Engineer: The target is a bacterial transferase: MTSPETEPRQVFLSEEDGWAYGPWGRGFLRCGTVVYSGCSIGERLETGHNVVIREDCELGDDVSIWSNTVIDYGTVIGDGVKIHCNCYVAQYTEIGDGAFLAPGVSIANDLYPGQEGSREVMSGPLIGAGAQLGVNVTVLPFVRIGEGAIIGAGSVVTRDVEPGVVAFGNPARVQGRVADLVPVEDRVDGAARPAGHRYSLRVDDAPGGEEPLP
The starting binder is a nanobody, numbered sequentially along its chain: QVQLVESGGGLVQPGGSLRLSCAASGFNFSWYYMNWVRQPPGKGLEWVSAIGESNDYKYYADSVEGRFTIIRDNDKKMVYLQMTSLKTEDTAVYYCARVRTLRGLRSVGNIPPEGQGTQVTVSS

The two are predicted to dock like this:
Amino acid sequence: MTSPETEPRQVFLSEEDGWAYGPWGRGFLRCGTVVYSGCSIGERLETGHNVVIREDCELGDDVSIWSNTVIDYGTVIGDGVKIHCNCYVAQYTEIGDGAFLAPGVSIANDLYPGQEGSREVMSGPLIGAGAQLGVNVTVLPFVRIGEGAIIGAGSVVTRDVEPGVVAFGNPARVQGRVADLVPVEDRVDGAARPAGHRYSLRVDDAPGGEEPLP
Amino acid sequence: QVQLVESGGGLVQPGGSLRLSCAASGFNFSWYYMNWVRQPPGKGLEWVSAIGESNDYKYYADSVEGRFTIIRDNDKKMVYLQMTSLKTEDTAVYYCARVRTLRGLRSVGNIPPEGQGTQVTVSS
């Protein structure tokens, strides 16, 4: 294997908005975006301002990463992933196709990887395909968030979350299933919402509403 | 002990159909991406298809897209490969494979199979 230590670190800095090219591929990068060496990026990457993509990341097609987000080294991002502003994605995180990270999401990784799953050399949290993480969600090390799960804003996810559930709180707890949510289309008189909307978590303000419990 | 038991292979004519099955045990099936890989005669492993934790995310190699369908049943701990419009190039031993991570998924064709596989022979 070629070792990164045998080559000078290459950093591609976008000094203006526009199409940028490098050994990593091409993308429409806004000013202040940096891309470190060893990355492999698919088609149609788009970034906001001051995005950092560290070494050895693998990004699929149609990825967007918005302003002030840091993608730390060794991270794998699937196709169609959208990562909003001010996120931190720790090293070796894996994000499945079509997942969505709202602004302020922080994904942590333990510098001393756990013993479980030791067959992988290094591993971080896994965000399943189509999972949606709300504003300011925190994901602790080694957490797996299952496909299509919805994590409510401000939650702290301390344990694995099953596919297809809605979870929120600190610590996050399962509160329901995504399949039971009321689609946005059923709530908007006179017009269907365009494709690509997310299910709204209906959290009624009913007296004594369900608080996530530890 | 992890066990992956493939079945359903056989001899079939070009244009024919087969359904392969994989029975899984000894691990938390619902937490793994499941895959089919195949080994044609005298060649290395080729990735064929993958399925996420549910039937909502399915992936296919270009050579089988539109002809093969992967399905999983988490209650029965089974994964299936429905093959149609079979070609002689599809002749191979078919294995199911499990991975836990996206990085593992991208390299599953490089990992030795865990099961015995099932032979599919497409011949006129």

Analyst: Every structure and effect on binding here is a computed prediction, not a measurement.

Engineer: The first candidate is Y59S. Binder Tyr59 hydrogen-bonds to target Asp97. True or false: the substitution strengthens predicted binding.

Analyst: False; predicted binding gets weaker. Ser59 makes no lasting contact, probably being too short to reach Asp97. Tyr59 stays.

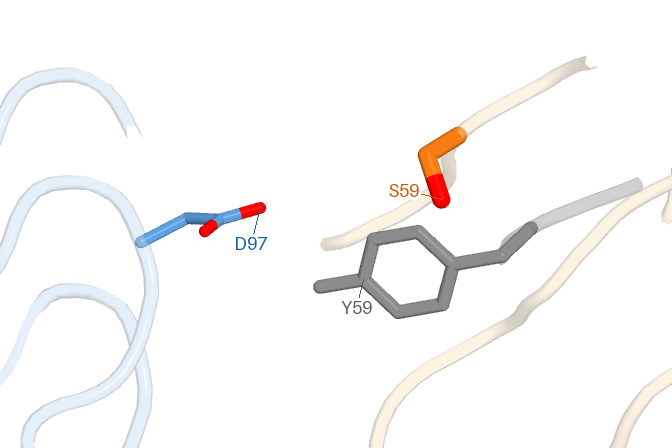
Y59S beside target Asp97, with the old side chain gray, the new one orange and target residues blue. The close-ups each come from a single predicted structure, whose polar contacts are dashed; the discussion ignores those that don't recur across predictions.

Engineer: Binder Glu53 forms a salt bridge with target Arg144, hydrogen-bonds to Glu147, and rests against Glu147 and Pro163. What happens to modelled affinity with E53W?

Analyst: Modelled affinity rises. Trp53 loses the salt bridge but keeps a backbone hydrogen bond to target Glu147 and lies across Leu126, Gly128, Gly146 and Glu147. Binder Trp31 trades target Asp160 for Gly146, binder Tyr57 gains a hydrogen bond to target Ala129, and binder Leu102 leaves target Ile95. The glycines likely leave room for a broad ring, and removing an acid beside Glu147 should relieve repulsion. This becomes the best design so far.

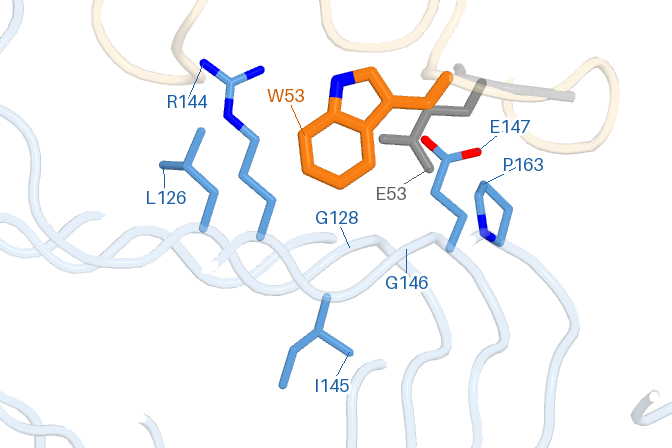
E53W with target Leu126, Gly128, Arg144, Gly146 and Glu147.

Engineer: Binder Arg103 pairs with target Glu58, contacts Val76, and hydrogen-bonds to the backbones of Asp56 and Gly74, while its own backbone bonds to Glu94. Suppose R103N is introduced. What happens?

Analyst: Binding is expected to weaken greatly, and the binder cannot be placed reliably. Asparagine presumably lacks the reach and charge for that network. Arg103 stays.

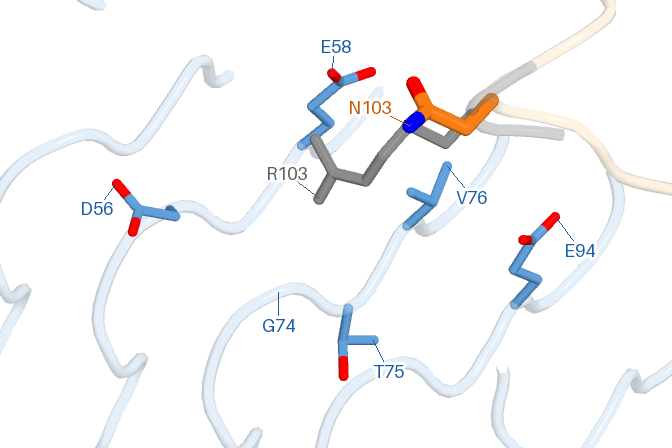
R103N with target Asp56, Glu58, Gly74, Val76 and Glu94.

Engineer: Binder Trp31 lies against target Arg144 and Gly146, and binder Tyr59 bonds to target Asp97. Does W31H/Y59R leave predicted binding unchanged?

Analyst: No, predicted binding goes down sharply, so neither is kept. Yet His31 touches and hydrogen-bonds to target Arg144, Arg59 forms salt bridges with target Asp79 and Asp97, and binder Trp53 gains contact with Arg144. Losing the Gly146 contact may matter, but the contacts don't explain so large a drop.

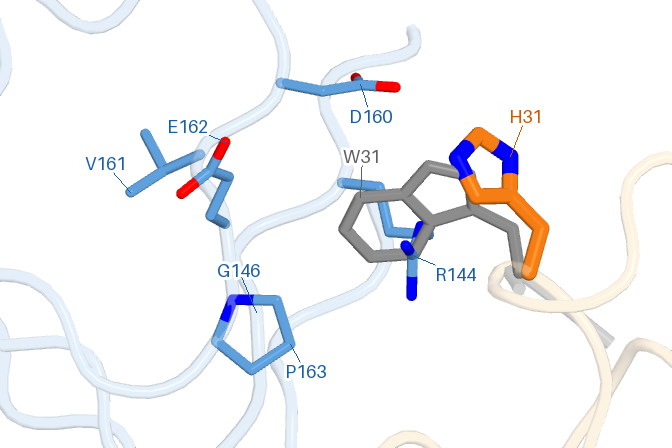
W31H with target Arg144, Gly146 and Asp160.

Engineer: Binder Trp31 and Trp53 cover the target patch around Gly146, while binder Arg100 now has a salt bridge and hydrogen bond to target Glu120. Does W31F/W53Y/R100S enhance computed binding?

Analyst: No, it greatly reduces computed binding, and no dependable arrangement emerges. Smaller rings may cover the patch poorly, though the three effects can't be separated. The candidate is dropped.

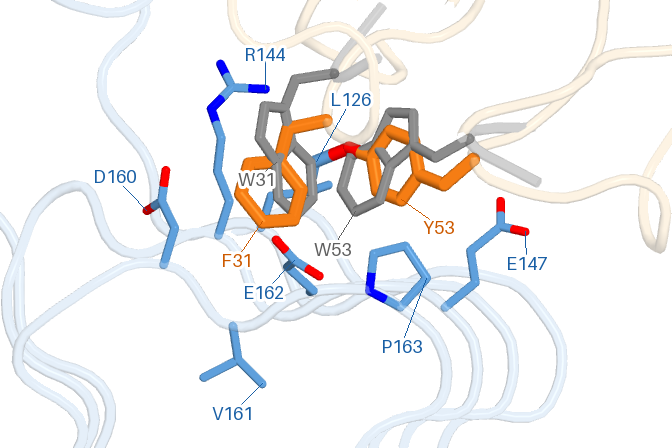
W53Y and W31F with target Leu126, Arg144, Glu147 and Pro163.

Engineer: Binder Ser54 hydrogen-bonds to target Glu147 through both backbone and side chain, and binder Arg100 pairs with target Glu120. True or false: S54Y/R100N strengthens predicted binding.

Analyst: False; predicted binding gets much weaker, with the binder's position uncertain. Tyrosine may be too bulky to bond as serine does, but either substitution could be responsible. Neither carries forward.

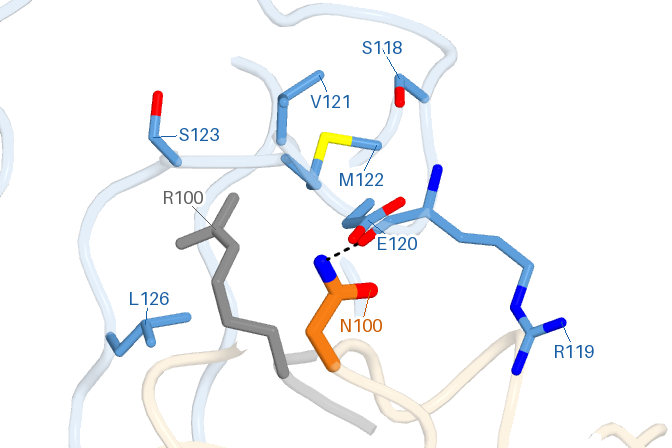
R100N with target Glu120, Val121, Ser123 and Leu126.

Engineer: Binder Gly52 grazes target Glu147, while binder Tyr59 and Arg100 hold target Asp97 and Glu120. What happens to modelled affinity with G52E/Y59I/R100L?

Analyst: Modelled affinity falls steeply, with no trustworthy complex to inspect. An acid beside Glu147 and the loss of tyrosine's hydroxyl are both plausible causes. All three are discarded.

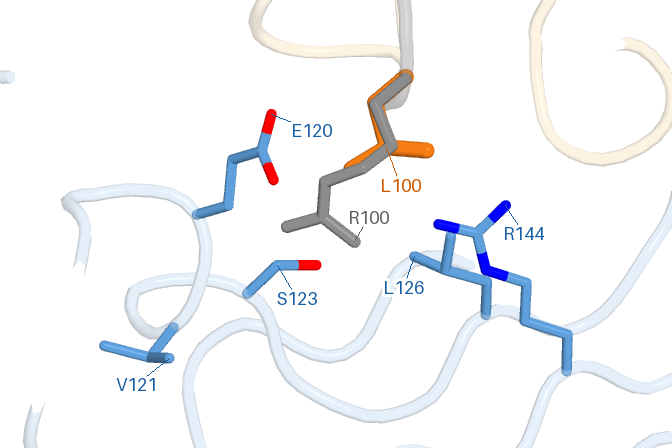
R100L laid onto the earlier design's pose, with target Glu120, Leu126 and Arg144.

Engineer: Binder Arg100 pairs with target Glu120, and binder Arg103 and Arg106 both pair with target Glu58. Suppose R100Y/R103Q/R106K is introduced. What happens?

Analyst: Binding is expected to weaken, so the arginines stay. Tyr100 touches and hydrogen-bonds to target Arg144, and Lys106 preserves its salt bridge. Gln103 keeps only the backbone bond to target Glu94, which binder Thr101 no longer touches. Losing Arg103's network is a likely cost, consistent with R103N, though it isn't isolated here.

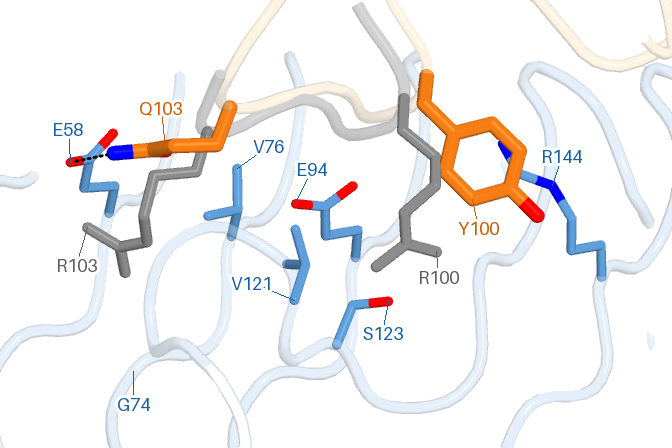
R103Q and R100Y with target Glu58, Gly74, Glu94 and Arg144.

Engineer: Binder Tyr57 bonds to the backbone of target Ala129 and lies against Ala129, Gly130 and Glu147. Binder Arg100 and Thr101 contact target Glu120 and Glu94, respectively. Does Y57W/R100T/T101D enhance computed binding?

Analyst: No, computed binding is far poorer, and the docking is unresolved. Asp101 might repel Glu94, or tryptophan might fit badly at 57. None is retained.

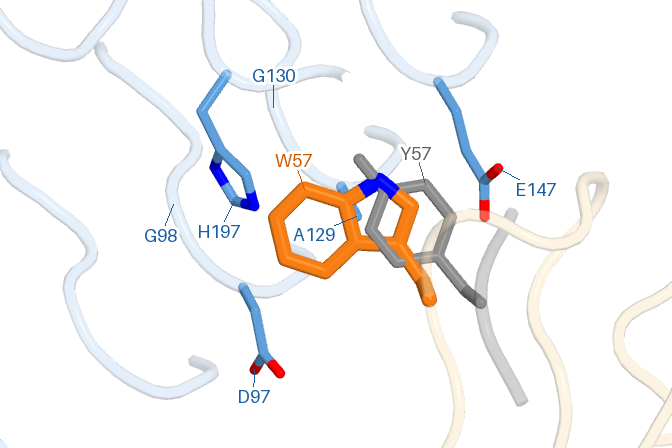
Y57W with target Asp97, Ala129, Gly130 and Glu147.

Engineer: Binder Ser30 has no persistent target contact, and binder Arg100 has its salt bridge to target Glu120. True or false: S30N/R100P strengthens predicted binding.

Analyst: True, predicted binding improves, making this the best design so far. Asn30 also lacks a stable contact, and Pro100 only brushes target Leu126, so contacts don't explain the gain. Proline might stiffen the loop carrying binder residues 101 to 106, but neither substitution can be credited alone. The Glu120 salt bridge appears dispensable.

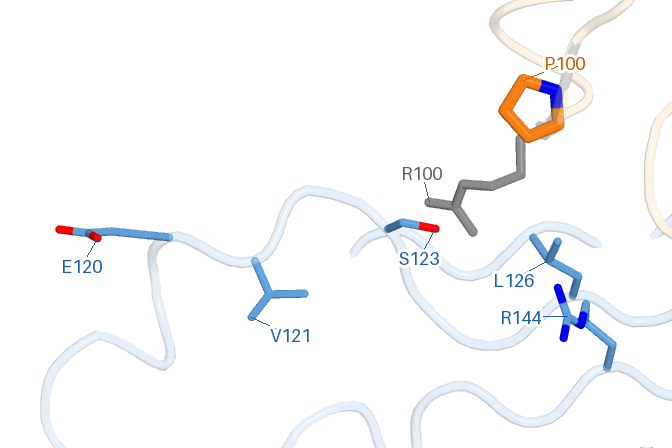
R100P with target Glu120, Leu126 and Arg144.

Engineer: Binder Trp53 still covers target Leu126, Gly128, Gly146 and Glu147. What happens to modelled affinity with W53N?

Analyst: Modelled affinity falls sharply, leaving no reliable placement. Asparagine is neutral too, so tryptophan's advantage probably involves its broad surface and goes beyond removing a charge. Trp53 stays.

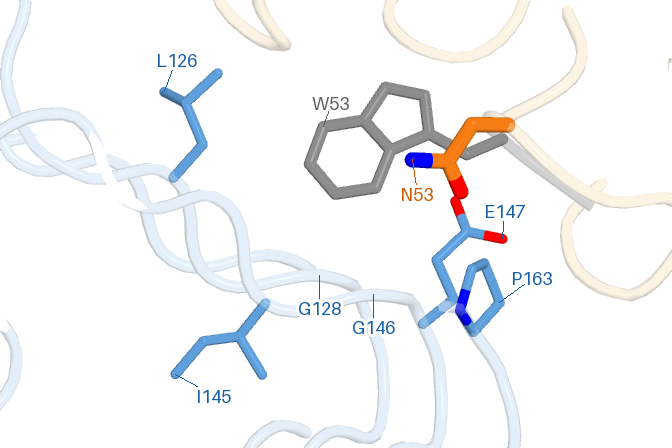
W53N laid onto the earlier design's pose, with target Leu126, Gly128, Gly146 and Glu147.

Engineer: Binder Tyr57 rests against target Ala129 and Glu147 and bonds to the Ala129 backbone. Suppose Y57K is introduced. What happens?

Analyst: Binding is expected to weaken greatly, and the new contacts can't be read with confidence. Despite the nearby target acids, a flexible positive chain seems a poor replacement for the ring. Tyr57 stays.

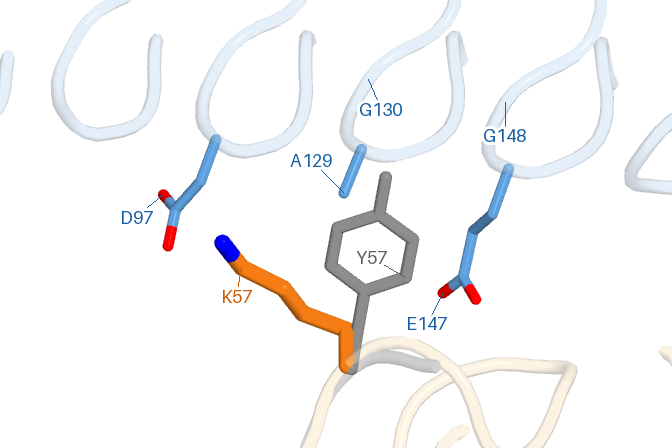
Y57K laid onto the earlier design's pose, with target Asp97, Ala129 and Glu147.

Engineer: Binder Trp53 and Tyr57 both touch target Glu147, along with Gly128 and Ala129, respectively. Does W53Y/Y57F enhance computed binding?

Analyst: No, it reduces computed binding severely, and no convincing complex forms. One ring shrinks and the other loses its hydroxyl. Either could matter, but aromatic character alone appears insufficient. Both are dropped.

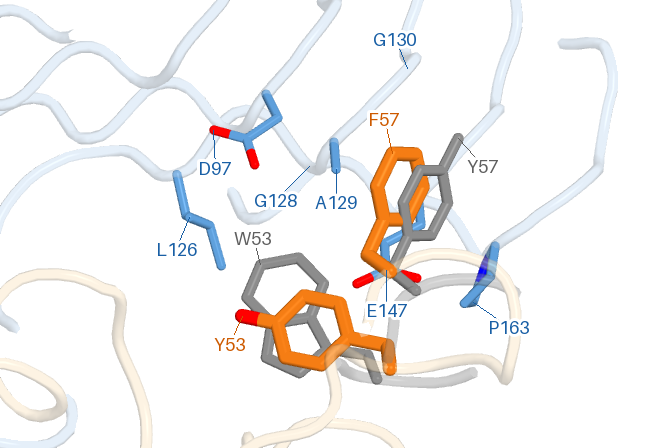
W53Y and Y57F with target Leu126, Gly128, Ala129 and Glu147.

Engineer: Binder Asn28 just reaches target Arg144, binder Ser54 bonds to target Glu147, and binder Ile111 has no regular target contact. Does N28D/S54T/I111T leave predicted binding unchanged?

Analyst: No, predicted binding goes up, and this becomes the best design so far. Asp28 forms a salt bridge with Arg144. Thr54 keeps serine's hydrogen bonds and adds packing against target Glu147 and Pro163, while Thr111 makes no lasting contact. The charge pair and extra methyl group plausibly help, though neither is isolated. Binder Tyr57 loses its hydrogen bond to target Ala129, suggesting that bond is not essential.

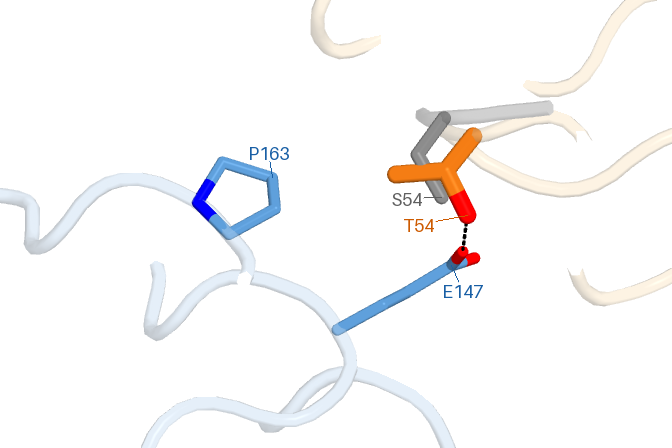
S54T with target Glu147 and Pro163.

Engineer: Binder Asp28 and Arg106 pair with target Arg144 and Glu58, and binder Tyr57 lies against target Ala129 and Glu147. Does D28Q/Y57R/R106K enhance computed binding?

Analyst: No, it greatly reduces computed binding, and the binder shifts on the target. Gln28 only skims Arg144, Arg57 touches Ala129 but not Glu147, and Lys106 keeps its salt bridge. Losing the charge pair at 28 and the ring at 57 may both contribute. The candidate is dropped.

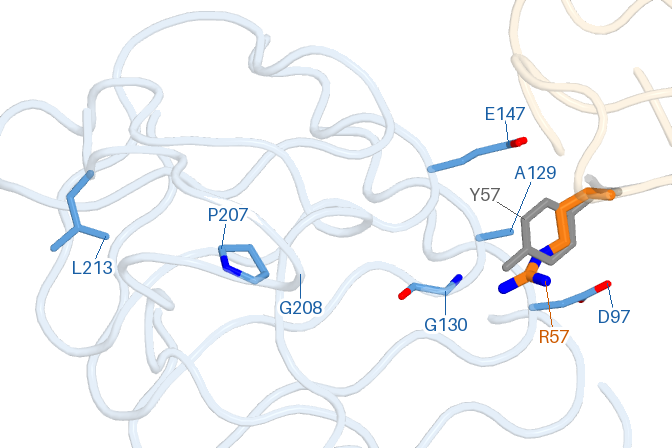
Y57R with target Asp97, Ala129, Gly130 and Glu147.

Engineer: Which design is best overall?

Analyst: The one carrying N28D/S30N/E53W/S54T/R100P/I111T. It is predicted to bind far better than the starting design, with a confidently modelled interface.
Its sequence is: QVQLVESGGGLVQPGGSLRLSCAASGFDFNWYYMNWVRQPPGKGLEWVSAIGWTNDYKYYADSVEGRFTIIRDNDKKMVYLQMTSLKTEDTAVYYCARVPTLRGLRSVGNTPPEGQGTQVTVSS

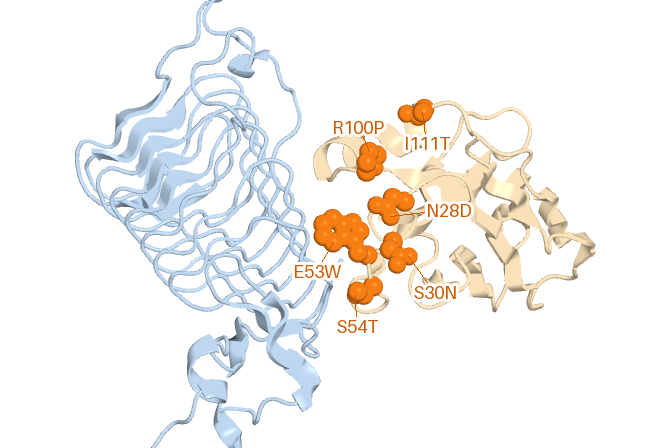
The whole final complex, with the target pale blue, the binder pale orange and side chains that differ from the start as orange spheres.

Engineer: What does this target want from a binder?

Analyst: The predictions favor tryptophan at binder position 53, spread over target Leu126, Gly128, Gly146 and Glu147. Around it, they favor binder Tyr57 against target Ala129 and Glu147, and binder Tyr59 reaching target Asp97. With less direct support, they also favor Trp31 and an acid at 28 beside target Arg144, and a small hydroxyl-bearing residue at 54 bonding to target Glu147.

On the neighboring acidic patch, they favor a long, positive arginine at binder position 103, engaging target Glu58 and nearby backbone. Binder Arg106 adds a salt bridge to Glu58, binder Thr101 and Leu102 rest against target Glu94, and Leu102 also covers target Val76. Position 100 accepts proline and appears to need no charge.

The predictions argue against small polar residues at 53, 59 or 103, and against replacing the ring at 57 with a positive chain. Extra salt bridges are no guarantee of better predicted binding, particularly when aromatic contacts are given up in the same candidate.